# Shaping a nanobody against a Roadblock/LAMTOR2 domain protein

The target is a Roadblock/LAMTOR2 domain-containing protein from the Erysiphaceae, the powdery mildew fungi, and the sequence may cover just one domain of it. All structures and binding outcomes here come from computation, not experiment.

Target sequence: MATTSNVSSIVTETMQRLSSKSSVIATIAIDRKTSTVLASSGQTGVFQFSKATTNAPAPNSSNESPPPTTSNITEFAVKIWDYVNNSLKMILDIDQEDDLKLLRVRTKKYELVIVPDNNYIFVVAHEIRP

Starting nanobody: QVQLVESGGGLVQAGGSLRLSCAASGFTIESPQSWWYRQAPGKEREWVAAIGGYNDDTWYADSVKGRFTISRDNAKNTVYLQMNSLKPEDTAVYYCNVRESRAGGPTKNYWGQGTQVTVSA

Here is the predicted structure of the unmutated complex.
Amino acid sequence: MATTSNVSSIVTETMQRLSSKSSVIATIAIDRKTSTVLASSGQTGVFQFSKATTNAPAPNSSNESPPPTTSNITEFAVKIWDYVNNSLKMILDIDQEDDLKLLRVRTKKYELVIVPDNNYIFVVAHEIRP
Amino acid sequence: QVQLVESGGGLVQAGGSLRLSCAASGFTIESPQSWWYRQAPGKEREWVAAIGGYNDDTWYADSVKGRFTISRDNAKNTVYLQMNSLKPEDTAVYYCNVRESRAGGPTKNYWGQGTQVTVSA
């Protein structure tokens, strides 16, 4: 639960509605303009890079190592934000009167359902059933 | 409530210029995706230009490329259409369009009342 930011009730209600299926692992809300993470719920560790996020300096103490968890979800959010903007550009290049409503990205490990609107981008990770 | 107000239309001679404005109020976001359309009497409304909501990419109909420029002032929540080298066939009522979309919900279209542009030969 995001204790440091005042998340609007619209964000909270939308995240709950999008998370209603039992297959949902995690959800985040991203600010549509700034790419910052506004709220998150569930097992947000799934949004971390599985490549160990690092060739991490093993004993790190100060190899300028990035902040641990916060930077991982923040970096994920920026990548999603870029993907949404580039996808919108592609759609409008094809038909300038169109708009982007939803993206689904299925990988080996999960399915991401990305739902942008005017103010936010919501990302819902679903587990994949066999 | 969302409102869009166009202004800046008028009568101008061919070859002249006009700058249209679309002032938006009631939106909770800055820089929404915005479009300009136009409709001449007895014709279907046609798309003219678009500006992206988040990165200011622009798109133009072939008939206006190189002559019209769409732009935005985020501090004023206003989108502009600079129209140069105007031709009589540019005569139309010009409308701005903004779409409000919520995740999982319907998209609402908002239109202004339009502003008349008349280009005399």

Residues are numbered sequentially along each chain, not by an antibody scheme. The target's site combines helical residues such as R17, K89 and L92, strand residues V115 and F122, and loops carrying R32, K33, Q96 to K101, D117 and N118. Every mutation is in the binder, and each candidate is built on, and compared with, the best design so far.

## The CDR loops

What happens when T28S and I29P in CDR1 are combined with S101T and A103R in CDR3?

Prediction: The combination is predicted to be strongly deleterious, and the starting design stays. Originally, binder T28 grazes target N119, I29 rests on N118 and N119, S101 hydrogen-bonds to K101 and N118, and A103 nestles against V115, D117 and F122. The candidate has no reliable pose. Arginine may be too large for alanine's place, but no mutation can be blamed individually.

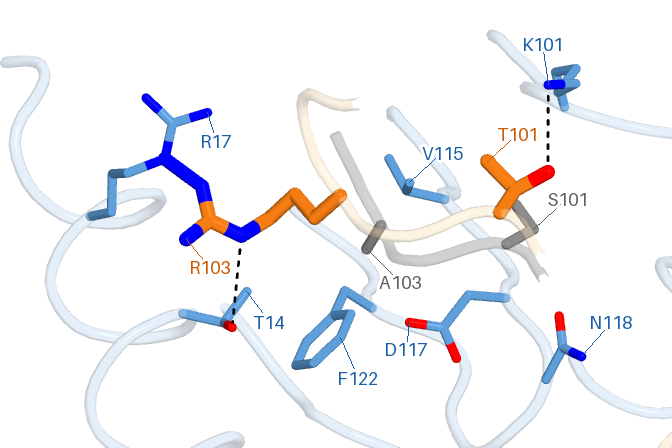
A103R and S101T near target K101, V115, D117, N118 and F122, with old side chains gray, new ones orange and target residues blue. Throughout, dashed lines are the polar contacts of just the one model drawn; the discussion ignores those that don't recur across predictions.

How does the design respond to T28L and W35F in CDR1, W59F in CDR2 and R102N in CDR3?

Prediction: This set is predicted to be highly deleterious and is dropped. Binder T28 and R102 touch the target only lightly, whereas W35 hydrogen-bonds to the target's Q96 backbone and W59 to D93. The new complex is too uncertain to read. Phenylalanine lacks tryptophan's hydrogen-bond donor, which may contribute.

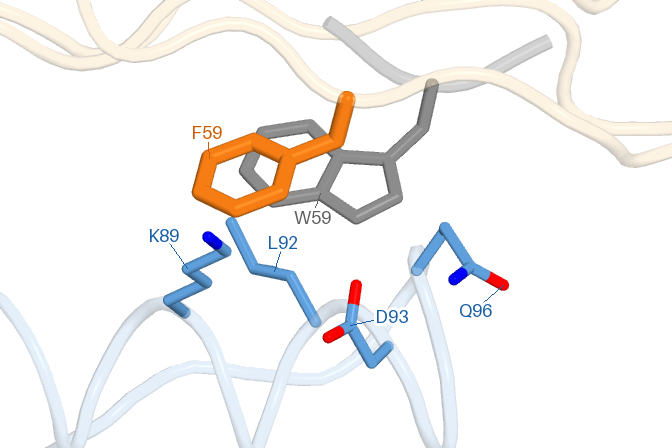
W59F beside target K89, L92, D93 and Q96.

What does Q33A do in CDR1?

Prediction: The mutation is predicted to be neutral, so glutamine stays. Binder Q33 only brushes target L88 and L92, and alanine makes no lasting contact. Framework Y37 also loses its hydrogen bond to target E97, at no evident cost.

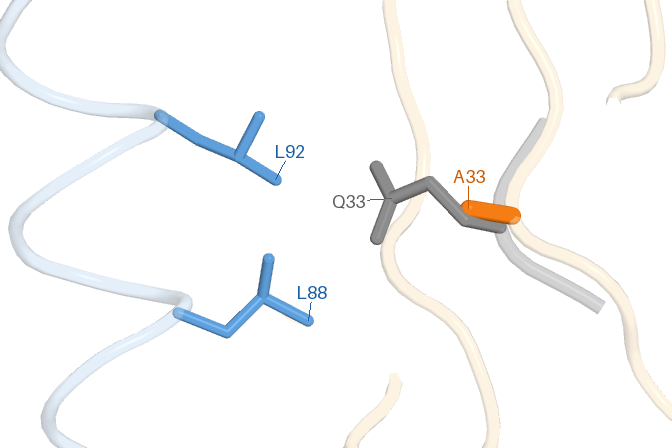
Q33A beside target L88 and L92.

## CDR3 and CDR2

What follows from G104F in CDR3?

Prediction: G104F is predicted to be beneficial and is carried forward. Glycine scarcely reaches target R17 and V115, while phenylalanine lies against T14, L18, V115 and F122. The ring probably helps by covering this largely nonpolar patch between helix and strands. Nearby, binder S101 gains a hydrogen bond to target D99, and the R102 backbone gains one to K101.

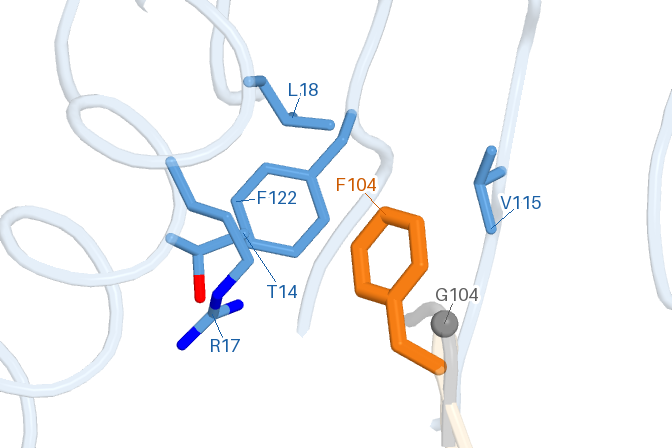
G104F among target T14, R17, L18, V115 and F122.

What is the effect of Y54Q and D57V in CDR2, together with G105P and T107P in CDR3?

Prediction: A large deleterious effect is predicted, and the mutations are discarded. Beforehand, binder Y54 sits against target R32, L88 and N118, D57 skims K89, and the G105 backbone and T107 hydrogen-bond to K101. No dependable pose remains. Removing a ring or constraining CDR3 with prolines could each contribute.

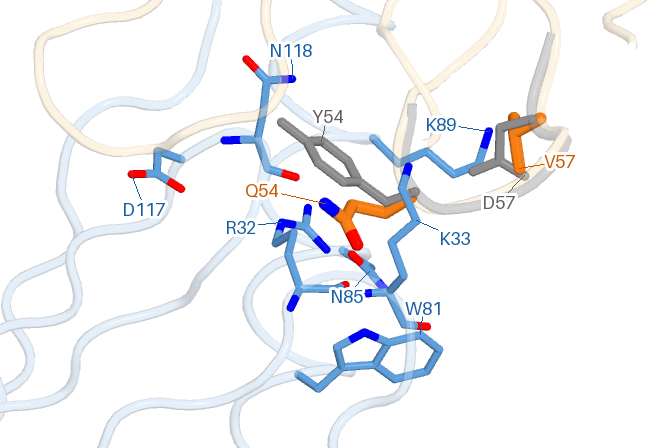
Y54Q and D57V, laid onto the earlier design's pose, near target R32, K89 and N118.

Does E100N in CDR3 change anything?

Prediction: It is predicted to be neutral and is not adopted. Binder E100 hardly touches target N118, whereas asparagine hydrogen-bonds to it. A new hydrogen bond may bring little when it merely replaces one to water.

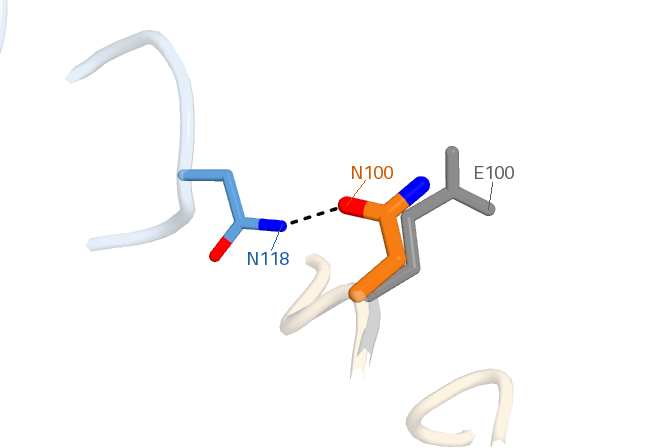
E100N beside target N118.

How does Y54F in CDR2 fare?

Prediction: The change is predicted to be neutral, and tyrosine remains. Phenylalanine gives up the hydrogen bond to target N118 but keeps the packing against R32, L88 and N118, suggesting that the hydroxyl is dispensable.

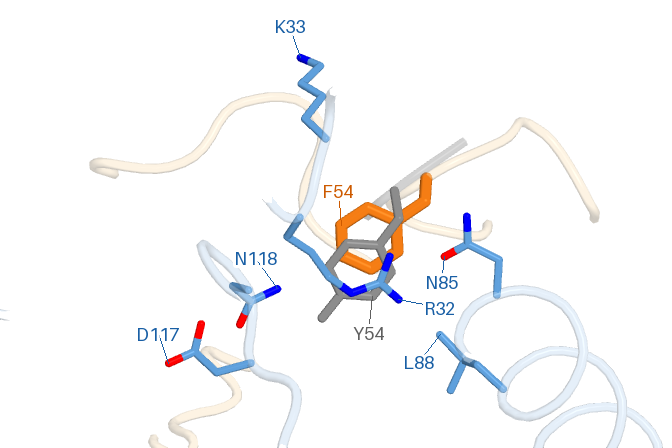
Y54F near target R32, L88 and N118.

## CDR1 and the base of CDR3

What comes of P32K in CDR1?

Prediction: This mutation is predicted to be beneficial and joins G104F in the best design so far. Lysine, like proline, only grazes target N118, so direct contact does not explain the gain. Elsewhere, the binder's S31 backbone now hydrogen-bonds to N118, while its R99 bonds to the target's D98 backbone and packs against D99. Removing proline's constraint may let the loops settle differently.

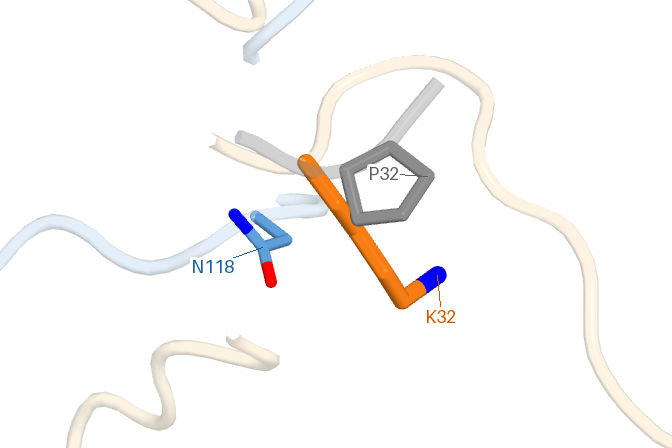
P32K beside target N118.

What about Q33Y, next door in CDR1?

Prediction: Q33Y is predicted to be strongly deleterious and is left behind. Glutamine brushes target L92 and Q96, while tyrosine packs against L88 and L92, and binder W59 gains contact with K89. However, binder R99 loses a salt bridge to target D99, and T107 its hydrogen bond to K101. The bulky ring may shift the binder at the expense of these contacts.

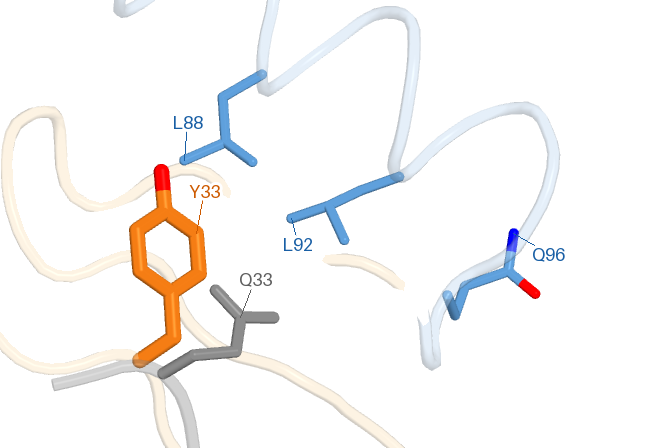
Q33Y near target L88, L92 and Q96.

How does R99K, at the base of CDR3, compare?

Prediction: The swap is predicted to be deleterious, so arginine stays. Binder R99 hydrogen-bonds to the backbones of target E97 and D98 and forms a salt bridge with D99. Lysine keeps only the D98 bond. Elsewhere, binder W59 gains packing on K89 and Y54 loses it on N118. Positive charge alone seems insufficient, probably because arginine's broad guanidinium group can reach several acceptors at once.

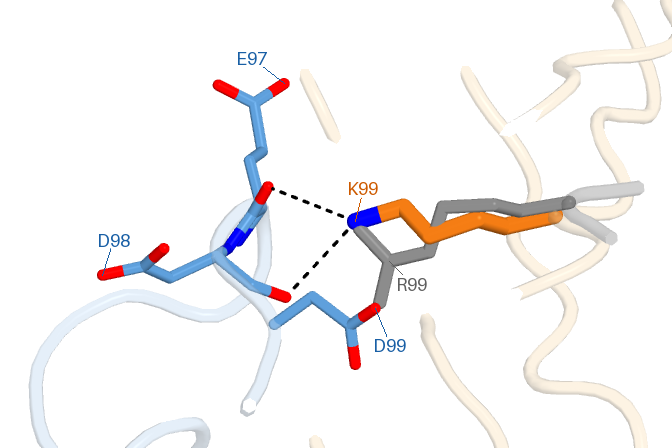
R99K beside target E97, D98 and D99.

## CDR2 and its neighboring loops

What does Y54F do now that the binder carries K32?

Prediction: Once more it is predicted to be neutral and is not kept. Phenylalanine loses tyrosine's hydrogen bonds to target N118 and the D117 backbone, along with the packing on N118, but still rests on R32 and L88.

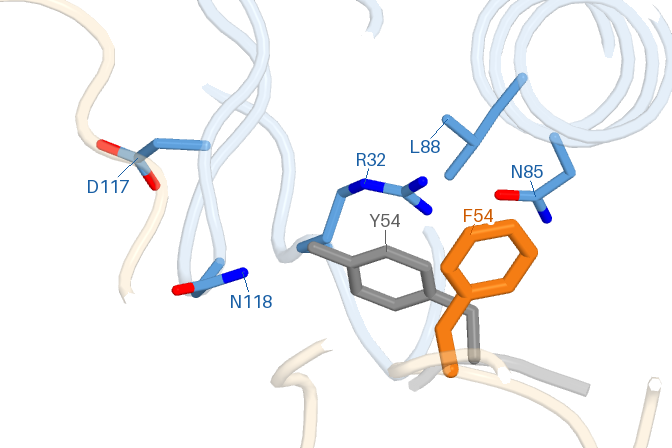
Y54F near target R32, L88, D117 and N118.

Does N55S in CDR2 make a difference?

Prediction: A neutral result is predicted, leaving asparagine in place. Neither side chain holds a steady contact with the target. Binder D57 gains packing against target K89, without apparent benefit.

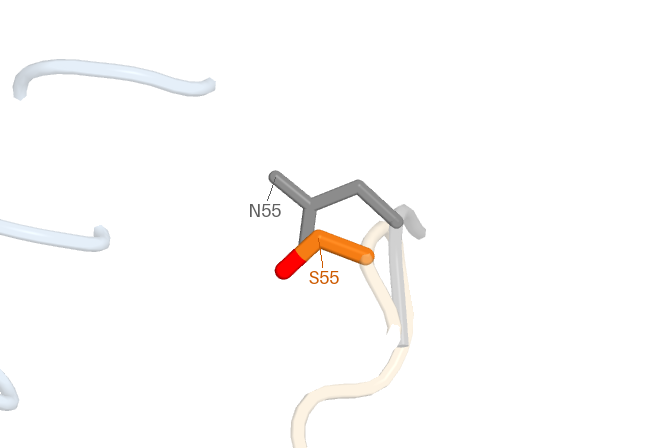
N55S, with no target residue close enough to be drawn.

What happens with W35F in CDR1, Y54N in CDR2, and R99Y and G105R in CDR3?

Prediction: Together they are predicted to be severely deleterious, and none is kept. Before the change, binder W35 and R99 hold the target's Q96 to D99 stretch, Y54 lies on R32, L88 and N118, and G105 just touches K101. The candidate cannot be placed with confidence. Losing arginine is a plausible cause, given R99K, but the effects cannot be separated.

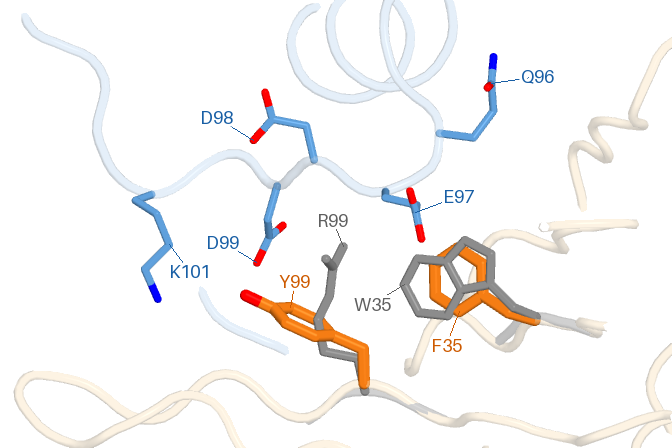
R99Y and W35F, laid onto the earlier design's pose, near target Q96 to D99 and K101.

What happens with S31N and W35Y in CDR1, Y54F in CDR2, and T107N in CDR3?

Prediction: The group is predicted to be beneficial and becomes part of the best design so far. Binder N31 keeps the backbone hydrogen bond to target N118. Y35 preserves tryptophan's packing and hydrogen bond at Q96 and adds packing on E97. F54 keeps its packing but loses its hydrogen bonds, while N107 bonds to D99 as well as K101.

Elsewhere, binder Q33 settles against target L92, D57 forms a salt bridge with K89, and the G105 backbone bonds to K101. Y54F alone is neutral in the earlier predictions, so the gain may lie with the others, but none can be singled out.

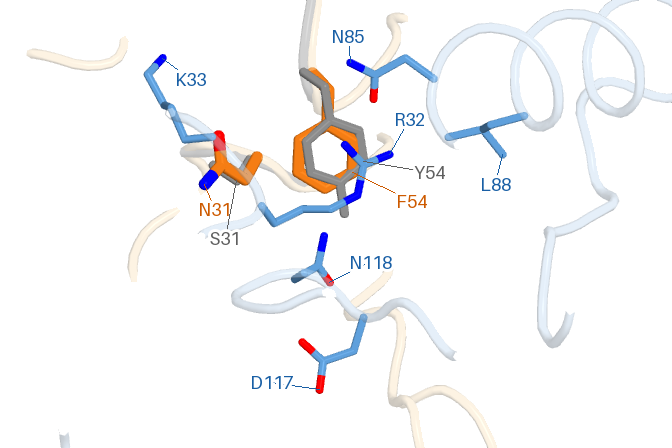
Y54F and S31N near target R32, L88, D117 and N118.

How does Q33Y in CDR1 behave in this setting?

Prediction: It is predicted to be deleterious, and glutamine is retained. The contact moves from target L92 to L88, and binder Y35 loses its packing on Q96 and E97. Again, the ring seems to disturb contacts beyond its own.

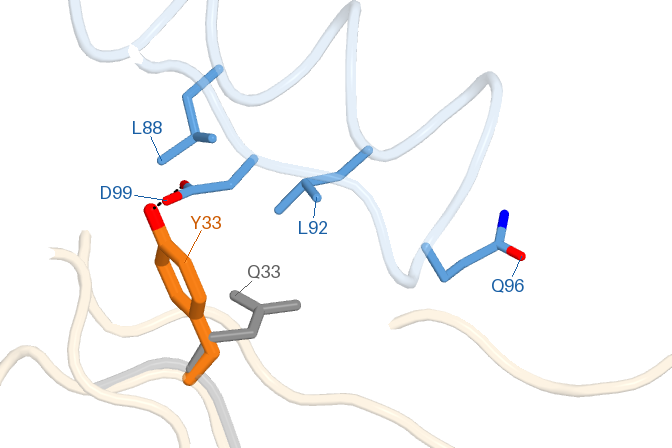
Q33Y near target L88, L92, Q96 and D99.

What does the reversal F54Y do in CDR2?

Prediction: Restoring tyrosine is predicted to be neutral, so phenylalanine stays. Both rings lie on target R32 and L88, and tyrosine trades packing on N118 for a hydrogen bond to it.

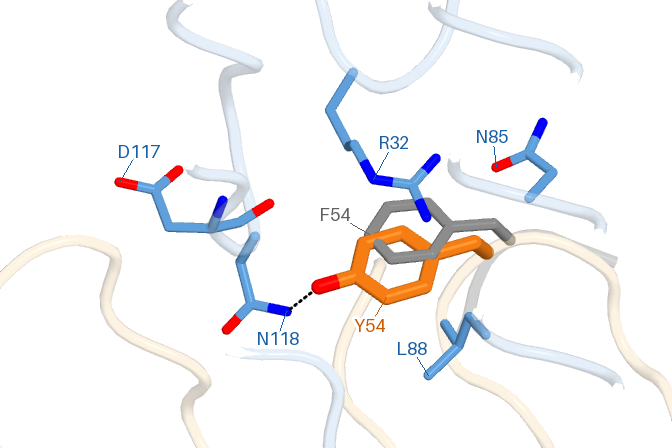
F54Y near target R32, L88 and N118.

## What this target wants from a binder

The best design overall carries S31N, P32K, W35Y, Y54F, G104F and T107N. It is predicted to bind far better than the start, with a confidently modelled interface.

Final nanobody: QVQLVESGGGLVQAGGSLRLSCAASGFTIENKQSYWYRQAPGKEREWVAAIGGFNDDTWYADSVKGRFTISRDNAKNTVYLQMNSLKPEDTAVYYCNVRESRAFGPNKNYWGQGTQVTVSA

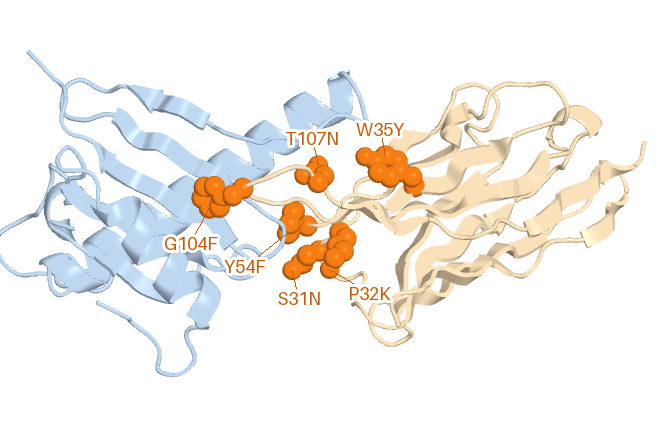
The whole final complex, with the target pale blue, the binder pale orange and side chains that differ from the start as orange spheres.

The predictions favor a large nonpolar side chain, here phenylalanine, at binder position 104, covering target T14, L18, V115 and F122 alongside the small A103. They favor arginine over lysine at binder 99, facing the acidic E97 to D99 loop, and lysine over proline at 32, apparently for indirect reasons. At 54, either phenylalanine or tyrosine serves against target R32 and L88.

Other positions carry the modelled interface without having been tested singly. Aromatic Y35, Y37, W47 and W59 line the target's L92 to E97 stretch, with the tyrosines and W59 also supplying hydrogen bonds. Small polar S101 and N107 bond to target D99, with S101 also holding N118 and N107 holding K101. Acidic E30 and D57 pair with target K33 and K89.

The predictions argue against tyrosine at binder 33, where glutamine or the smaller alanine is tolerated, and against replacing several established contacts at once with very different chemistry. They give little reason to chase an extra hydrogen bond to target N118 from binder position 54 or 100.